# Ranking antibody variants against a TonB C-terminal domain-containing protein

The target is a TonB C-terminal domain-containing protein from Betaproteobacteria.

Target sequence: MGRQLDEEAARRAEEQATRERSPSASSFRRARLFGRTDPNAQLVLYAEAWTRKIHFNTPFDTVRELVKQPHTQPIVTVAIRRDGSVESVTIVRSSGLPALDDAIRRIVHSQTPYLPFQPALAREFDVIEIRRTWHFDSAIRLY

Starting antibody Fv, with heavy (HC) and light (LC) chains each numbered sequentially: VH: QVQLQESGPGLVKPSETLSLTCTVSGFSISDDLLHWVRQAPGKGLEWLGVIYYGVLTYYNTPFTSRLTISVDTSKNQFSLKLSSVTAADTAVYYCARLRYTLLQHWGQGTLVTVSS VL: EIVLTQSPDFQSVTPKEKVTITCRASQSVGTNLHWYQQKPDQSPKLLIKHASTLLSGIPSRFSGSGSGTDFTLTINSLEAEDAATYYCQQNKQMPLTFGQGTKLEIK

A model of the two together, with the target as the first chain:
């Protein structure tokens, strides 16, 4: 009971801090996909296609030497505009390696252009926020 | 060894549907972005659309009402259908894996003529 | 949509001469501009990626420069096998677009 209330309060505080910290992410209609499931099937399909682009199109050599050092699995939110451009990259939980966190930002920007929104998504949203945990082993995998 | 190869009829009648298949070997079509590009005789290259990882498509604006790109993952193939064709759709059609951080691969191209 | 305009449309050139082809974008593409060579009855071949990066196996007489809206492909000493049509192409945003092409012929 107390844990559930604390978790709700933490979630609200995180949402408010994200909103206040992103001035370019003003009053636009925003979707947030902070997990892999959502009632909006088009949102889930878009996010899955997005994560697969990172996984299959990023040369692992860009991070290979960095990830040999001890690190944590960072949590990253990427905000994508309707036209497929990147609005922002937010490191929600650092890898503990500043160079790896910087490489994540470069990877996200290097894989543009991303797919523009499908018509159903474009009618509802101006921005989609995708939050995933980044794992580095033989490839870059987003969970 | 990566290969892409277009196949389909070389002749299509006006108002009918142009249908082509690209057979892919050396990688899974579920693992990449795959494109269709065409070139009318004596003209430049025209990008038609893309399929993302066998799931999502995006079509060039003039083609949004007539073009379908689809996949058959069991055969490692992706296909193009262009409805209501006219002589303006006569072109060499290419399937391609267009990447700029990694190697690109193009099919050999196949000429499709739209004629009575 | 980003329109790419190449110049010239056509050029007849003597071997060993320097050739310059330009590509202008209707809006900035940063360095997301690439150059292709297409010989008759062949698929396009990527020569230069990201404005200036020469692909492996492409002769060093080819070079590219530019950023933003104005880009140049240079062939420093034209060879007979360079007779082809050259296209610029942007991947800054979808739809992907190509320039109209520049055809080079040998005099």
């Amino acid at each position: 009971m107390g844990r559930q209330l604390d978790e709700e309060a933490a979630r609200r505080a995180e949402e408010q801090a994200t909103r206040e910290r992103s001035p370019s992410a003003s009053s636009f209609r925003r979707a947030r996909l902070f997990g892999r499931t959502d009632p909006n099937a088009q949102l889930v399909l878009y996010a899955e296609a997005w994560t697969r682009k990172i996984h299959f199109n990023t040369p692992f050599d860009t991070v290979r030497e960095l990830v040999k050092q001890p690190h944590t699995q960072p949590i990253v939110t990427v905000a994508i505009r309707r036209d497929g451009s990147v609005e922002s990259v937010t490191i929600v939980r650092s890898s503990g390696l500043p160079a790896l966190d910087d490489a994540i930002r470069r990877i996200v920007h290097s894989q543009t252009p991303y797919l523009p929104f499908q018509p159903a998504l474009a009618r509802e949203f101006d921005v989609i926020e995708i939050r995933r945990t980044w794992h580095f082993d033989s490839a870059i995998r987003l969970y | 060894q990566v290969q892409l190869q277009e196949s389909g009829p070389g002749l299509v009648k006006p108002s009918e549907t142009l249908s082509l298949t690209c057979t892919v070997s050396g990688f899974s079509i579920s693992d990449d972005l795959l494109h269709w590009v065409r070139q009318a005789p004596g003209k430049g290259l025209e990008w038609l659309g893309v399929i993302y990882y066998g799931v999502l498509t995006y079509y060039n604006t003039p083609f949004t009402s007539r073009l379908t790109i689809s996949v058959d993952t069991s055969k490692n193939q992706f296909s193009l259908k262009l409805s209501s064709v006219t002589a303006a759709d006569t072109a060499v059609y290419y399937c391609a894996r267009l990447r700029y951080t990694l190697l690109q691969h193009w099919g050999q191209g196949t000429l499709v003529t739209v004629s009575s | 949509e980003i329109v790419l305009t190449q110049s010239p449309d056509f050029q007849s050139v003597t071997p060993k001469e320097k050739v310059t082809i330009t590509c202008r974008a209707s809006q900035s593409v940063g360095t997301n501009l690439h150059w292709y060579q297409q010989k008759p009855d062949q698929s396009p071949k990527l020569l230069i990626k990201h404005a200036s990066t020469l692909l492996s196996g492409i002769p060093s007489r080819f070079s590219g420069s530019g950023s933003g809206t104005d880009f140049t492909l240079t062939i420093n000493s034209l060879e007979a096998e360079d007779a082809a049509t050259y296209y610029c192409q942007q991947n800054k945003q979808m739809p992907l677009t190509f320039g109209q092409g520049t055809k080079l012929e040998i005099k």

Nothing here was measured at the bench; all structures and effects on binding are a model's predictions.

## Round 1: HC arginine 99 to asparagine and threonine 101 to leucine

What happens when CDR-H3 gives up both a positive charge and a hydroxyl group?

Result: Predicted binding is far weaker, and the starting design remains the incumbent. HC Thr101 hydrogen-bonds to the backbone of target Asn57, whereas leucine, with no polar side-chain atom, only grazes that residue. HC Asn99 loses the arginine's faint contact.

The antibody shifts and finds new contacts, but loses others, including the salt bridge from HC Asp31 to target Arg52. The missing bond at HC 101 may unsettle the pose, although neither replacement is tested alone.

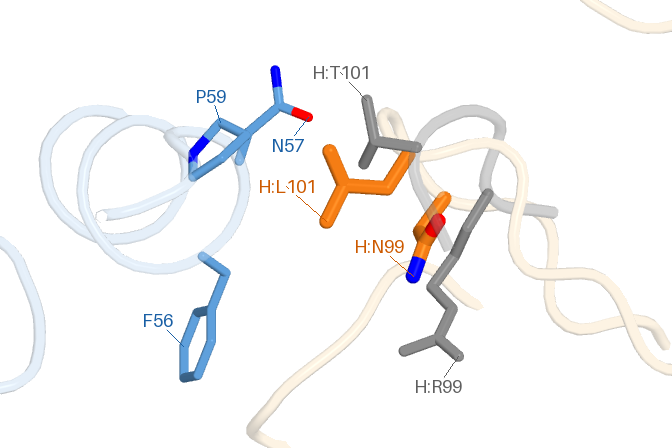
HC threonine 101 to leucine and arginine 99 to asparagine, with old side chains gray, new ones orange, and target Phe56, Asn57 and Pro59 blue. These views use one predicted model apiece and draw its polar contacts as dashes; only those that persist from model to model count as bonds in the text.

## Round 2: HC tyrosine 53 to phenylalanine

How does this CDR-H2 ring fare without its hydroxyl?

Result: The replacement is favored by the calculation and joins the incumbent. HC Tyr53 lies against target Ala49, Arg52, Lys53 and Phe56 and hydrogen-bonds to target Asn57. Phenylalanine gives up that bond and, in this model, the Phe56 contact, but keeps the rest. The lost contacts do not explain a gain. Possibly the alanine and the hydrocarbon stems of arginine and lysine make this helix face better suited to a wholly nonpolar partner.

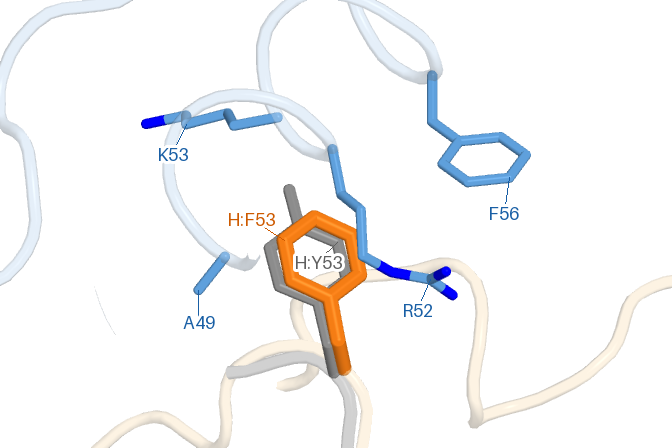
HC tyrosine 53 to phenylalanine, beside target Ala49, Arg52, Lys53 and Phe56.

## Round 3: HC arginine 99 to tyrosine and threonine 101 to asparagine

What if these CDR-H3 positions take an aromatic ring and an amide?

Result: The pair is expected to enhance affinity, and both are carried forward. In the previous incumbent, HC Thr101 touches target Pro59 and hydrogen-bonds to target Gln111 and the Asn57 backbone. HC Asn101 instead bonds to target Lys53 and the backbones of Ser110 and Thr112, while resting against Gln111. HC Tyr99, like the arginine, only brushes target Asn57.

Nearby, HC Tyr100 takes over from HC Leu102 at target Asn57 and Pro59, and HC Tyr52 loses its bond to the target Leu115 backbone. An amide both donates and accepts hydrogen bonds, which plausibly suits this polar patch, but the credit belongs to the pair.

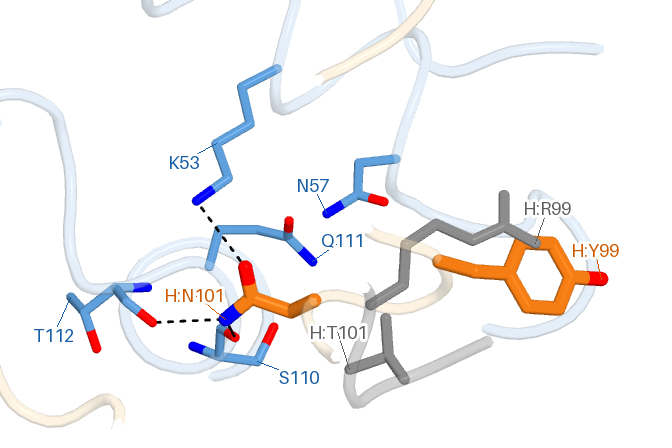
HC threonine 101 to asparagine and arginine 99 to tyrosine, with target Lys53, Asn57, Ser110, Gln111 and Thr112.

## Round 4: HC threonine 57 to leucine

Does a larger, nonpolar side chain matter at this CDR-H2 position?

Result: The variant ranks about the same, so the incumbent stays. HC 57 hydrogen-bonds to target Gln118 through its own backbone, which leucine also supplies. Neighboring HC Leu56 loses contact with Gln118 at no evident cost.

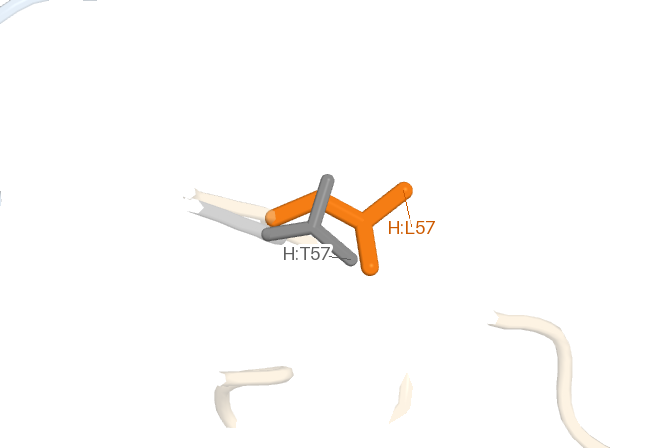
The site of HC threonine 57 to leucine, with no target residue near enough to draw.

## Round 5: HC threonine 57 to aspartate

What about a negative charge in the same place?

Result: Predicted binding is essentially unchanged, and threonine is kept. The backbone bond to target Gln118 persists again, which probably explains why such different side chains fare alike.

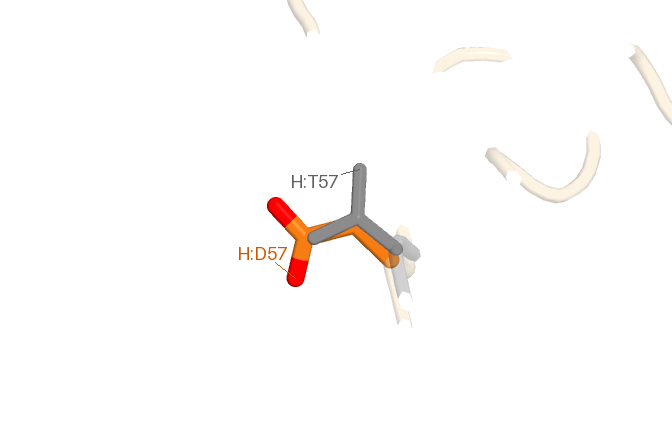
HC threonine 57 to aspartate, with no target residue within drawing range.

## Round 6: HC phenylalanine 53 to leucine

What follows when a branched aliphatic group replaces the ring facing the target helix?

Result: The replacement is predicted to be harmless but brings no gain, so phenylalanine stays. Leucine keeps contact with target Ala49 and Arg52 but not Lys53. The pose shifts, HC Tyr52 reaches target Ala49, and the backbone bonds from HC Ser30 to target Arg52 and from HC Tyr100 to target Asn57 disappear. Nonpolar character seems to matter more here than aromaticity.

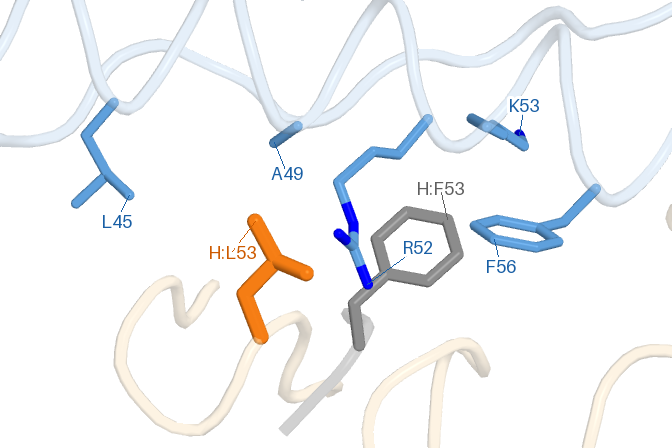
HC phenylalanine 53 to leucine, among target Leu45, Ala49, Arg52, Lys53 and Phe56.

## Round 7: HC phenylalanine 53 to lysine and leucine 56 to asparagine

How does CDR-H2 respond when these hydrophobic residues become charged and polar?

Result: The pair is expected to reduce affinity and is dropped. Where HC Phe53 nestles against target Ala49, Arg52 and Lys53, the new lysine puts a positive charge near the positive Arg52. HC Leu56 covers target Leu45, Tyr46, Leu115 and Gln118, whereas asparagine meets only Ala49 and Leu115.

HC Tyr52 gains target Ala49 and HC Tyr100 loses its backbone bond, but both also happen harmlessly in round 6. Repulsion and lost hydrophobic contact are likelier causes, though their shares cannot be separated.

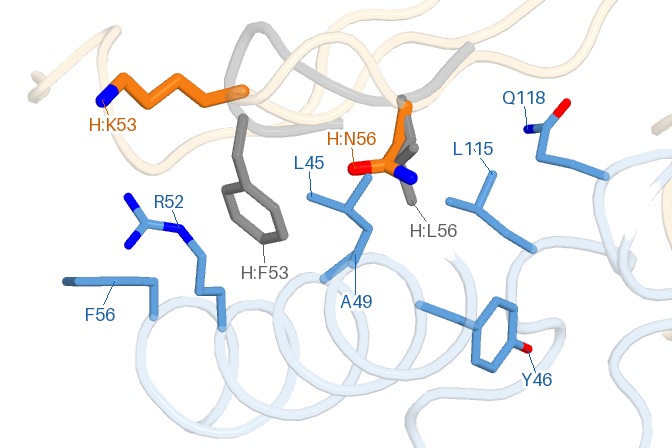
HC leucine 56 to asparagine and phenylalanine 53 to lysine, with target Leu45, Tyr46, Ala49, Arg52, Phe56, Leu115 and Gln118.

## Round 8: HC tyrosine 100 to tryptophan

What does a bigger ring do in CDR-H3?

Result: The calculation has no clear preference, and the incumbent holds. Both residues lean on target Pro59 and bond to target Asn57 through their backbone, so the extra surface finds no new partner. HC Tyr52 regains its bond to the target Leu115 backbone without apparent benefit.

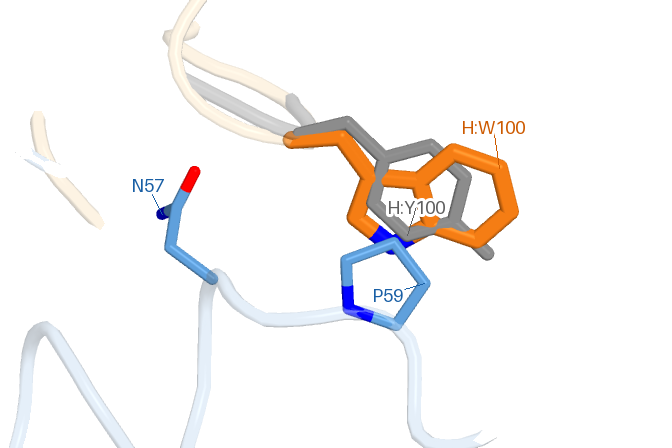
HC tyrosine 100 to tryptophan, next to target Asn57 and Pro59.

## Round 9: HC serine 30 to arginine and tyrosine 100 to glutamine

What comes of adding a charge to CDR-H1 while removing a ring from CDR-H3?

Result: Expected affinity stays about level, and neither replacement is kept. HC Arg30 preserves serine's backbone bond to target Arg52. HC Gln100 only skims target Asn57 and Pro59, which tyrosine engages more fully, and LC Met94 loses contact with target Pro113. Either these contacts contribute little or the replacements offset each other.

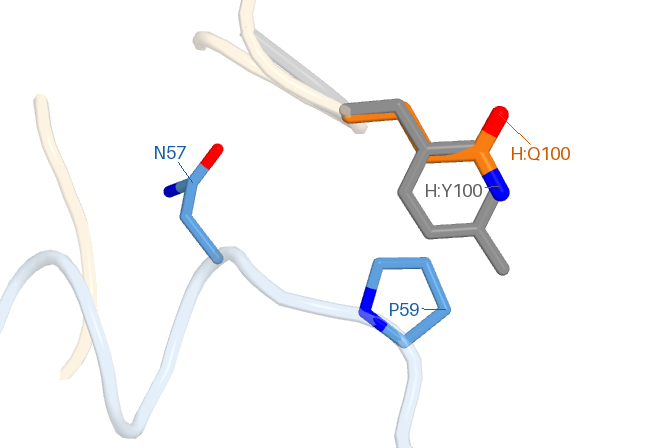
HC tyrosine 100 to glutamine, with target Asn57 and Pro59.

## Round 10: LC glutamine 93 to lysine

Does a positive charge in CDR-L3 alter the prediction?

Result: The variant ranks alongside the incumbent, which is retained. Glutamine and lysine each make only glancing contact with target Pro113, suggesting a peripheral position.

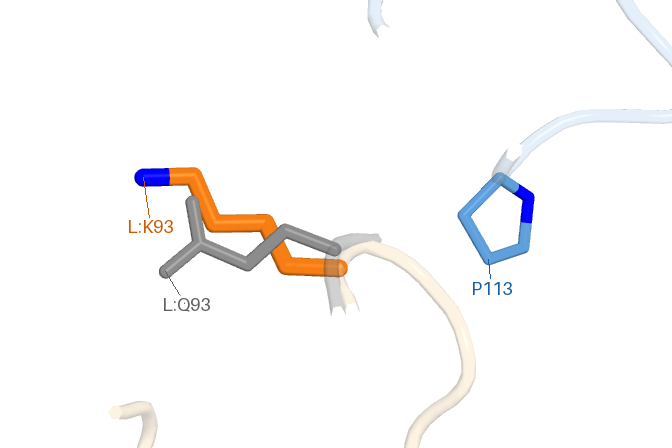
LC glutamine 93 to lysine, near target Pro113.

## Round 11: HC tyrosine 100 to isoleucine

How does a compact, branched side chain compare with this CDR-H3 tyrosine?

Result: It is predicted to be harmless, with no advantage, and tyrosine remains. Isoleucine keeps both the backbone bond to target Asn57 and the contact with target Pro59, so a ring appears unnecessary.

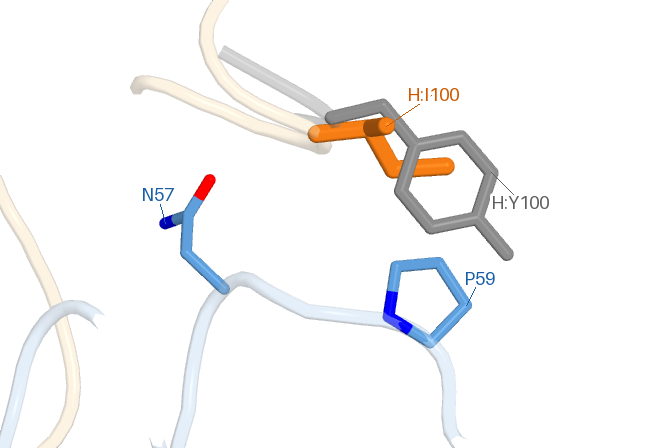
HC tyrosine 100 to isoleucine, beside target Asn57 and Pro59.

## Round 12: LC asparagine 91 to aspartate

What if a CDR-L3 amide becomes an acid of similar shape?

Result: Predicted binding hardly moves, and the incumbent stands. Either residue sits at the fringe of target Thr112 and Pro113, where the charge apparently meets neither a partner nor a conflict.

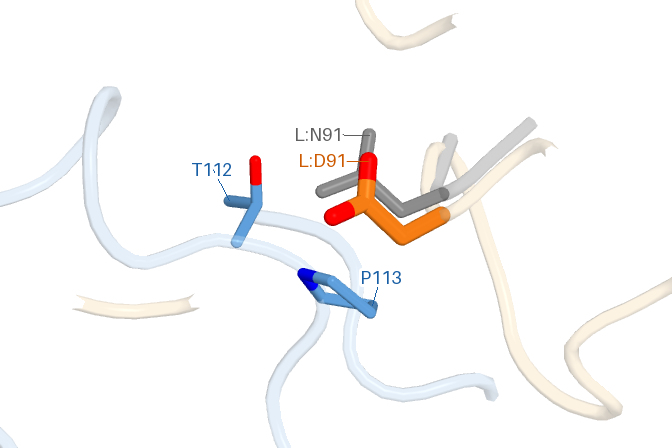
LC asparagine 91 to aspartate, with target Thr112 and Pro113.

## Round 13: HC leucine 98 to alanine

What is the effect of trimming a side chain near the start of CDR-H3?

Result: The replacement is disfavored by the calculation, so leucine stays. HC Leu98 makes only marginal contact with target Lys53 and Asn57, and alanine makes none consistently. HC Asn101 trades its close fit against target Gln111 for a bond to that residue's backbone, HC Tyr52 gains a bond to target Lys53, and LC Met94 leaves target Pro113. These contacts do not clearly explain the decline; leucine may help support the loop's shape.

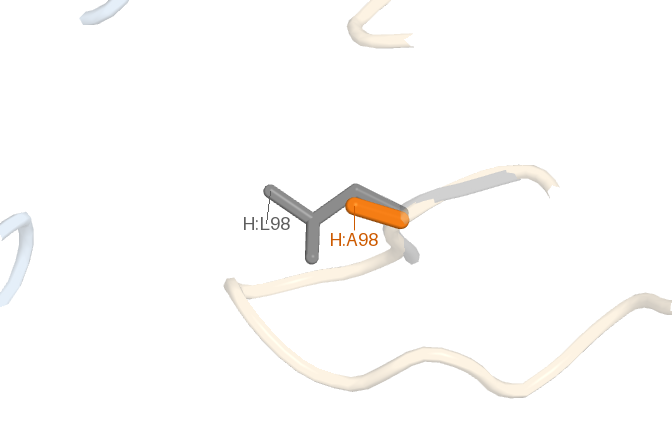
HC leucine 98 to alanine, with no target residue close enough to show.

## Round 14: HC tyrosine 52 to tryptophan

How does a larger aromatic group fare at this CDR-H2 position?

Result: Predicted binding is stronger, and the variant becomes the incumbent. HC Tyr52 rests against target Lys53 and Leu115. Tryptophan keeps both and adds target Ala49 and Tyr114. Its broad indole probably fills the space between the target's helix and loop more completely.

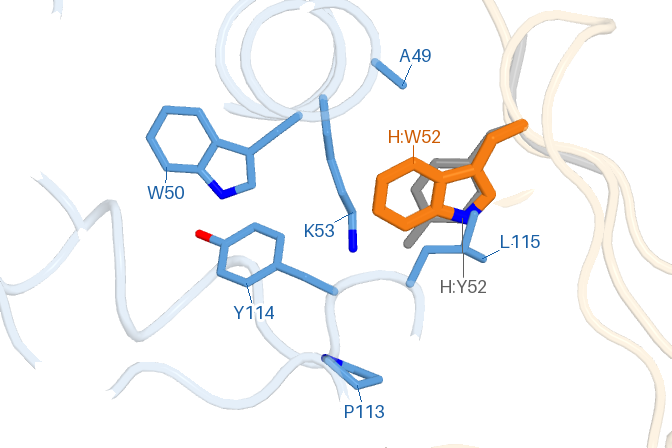
HC tyrosine 52 to tryptophan, among target Ala49, Trp50, Lys53, Pro113, Tyr114 and Leu115.

## The resulting design

The best design overall ranks far better than the start. It carries HC tyrosine 52 to tryptophan, tyrosine 53 to phenylalanine, arginine 99 to tyrosine and threonine 101 to asparagine, with the LC unchanged.

Final sequence: VH: QVQLQESGPGLVKPSETLSLTCTVSGFSISDDLLHWVRQAPGKGLEWLGVIWFGVLTYYNTPFTSRLTISVDTSKNQFSLKLSSVTAADTAVYYCARLYYNLLQHWGQGTLVTVSS VL: EIVLTQSPDFQSVTPKEKVTITCRASQSVGTNLHWYQQKPDQSPKLLIKHASTLLSGIPSRFSGSGSGTDFTLTINSLEAEDAATYYCQQNKQMPLTFGQGTKLEIK

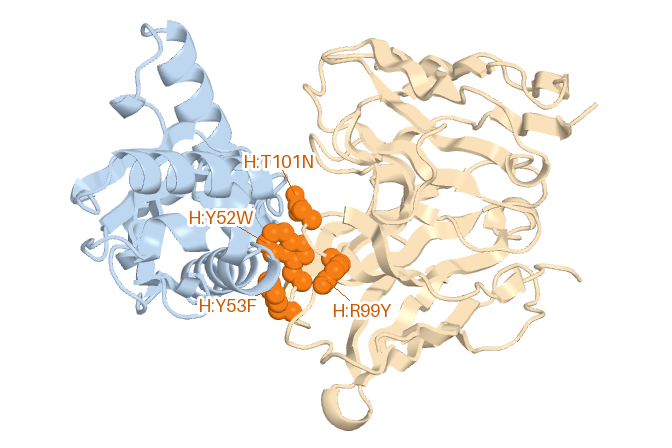
The whole final complex, with the target pale blue, the binder pale orange, and side chains that differ from the start as orange spheres.

## What this target wants from a binder

The predictions favor a hydrophobic CDR-H2 spanning the target helix around Ala49 and the target loop around Leu115. That means a large aromatic at HC 52 and phenylalanine or leucine at HC 53, with HC Leu56 probably worth keeping. In CDR-H3, they favor HC Asn101, tested together with HC Tyr99, offering hydrogen bonds to target Lys53 and the Ser110 and Thr112 backbones.

The modelled interface also includes the salt bridge from HC Asp31 to target Arg52, HC Leu33 against target Lys53, and HC Tyr58 and LC Met94 against target Leu115 and Pro116, although none of these positions is varied. HC 57, HC 100, LC 91 and LC 93 tolerate the replacements tried.

The calculations advise against shrinking HC Leu98 to alanine, pairing HC Asn99 with HC Leu101, and exchanging the nonpolar HC 53 and HC 56 for lysine and asparagine, which sets a like charge beside target Arg52.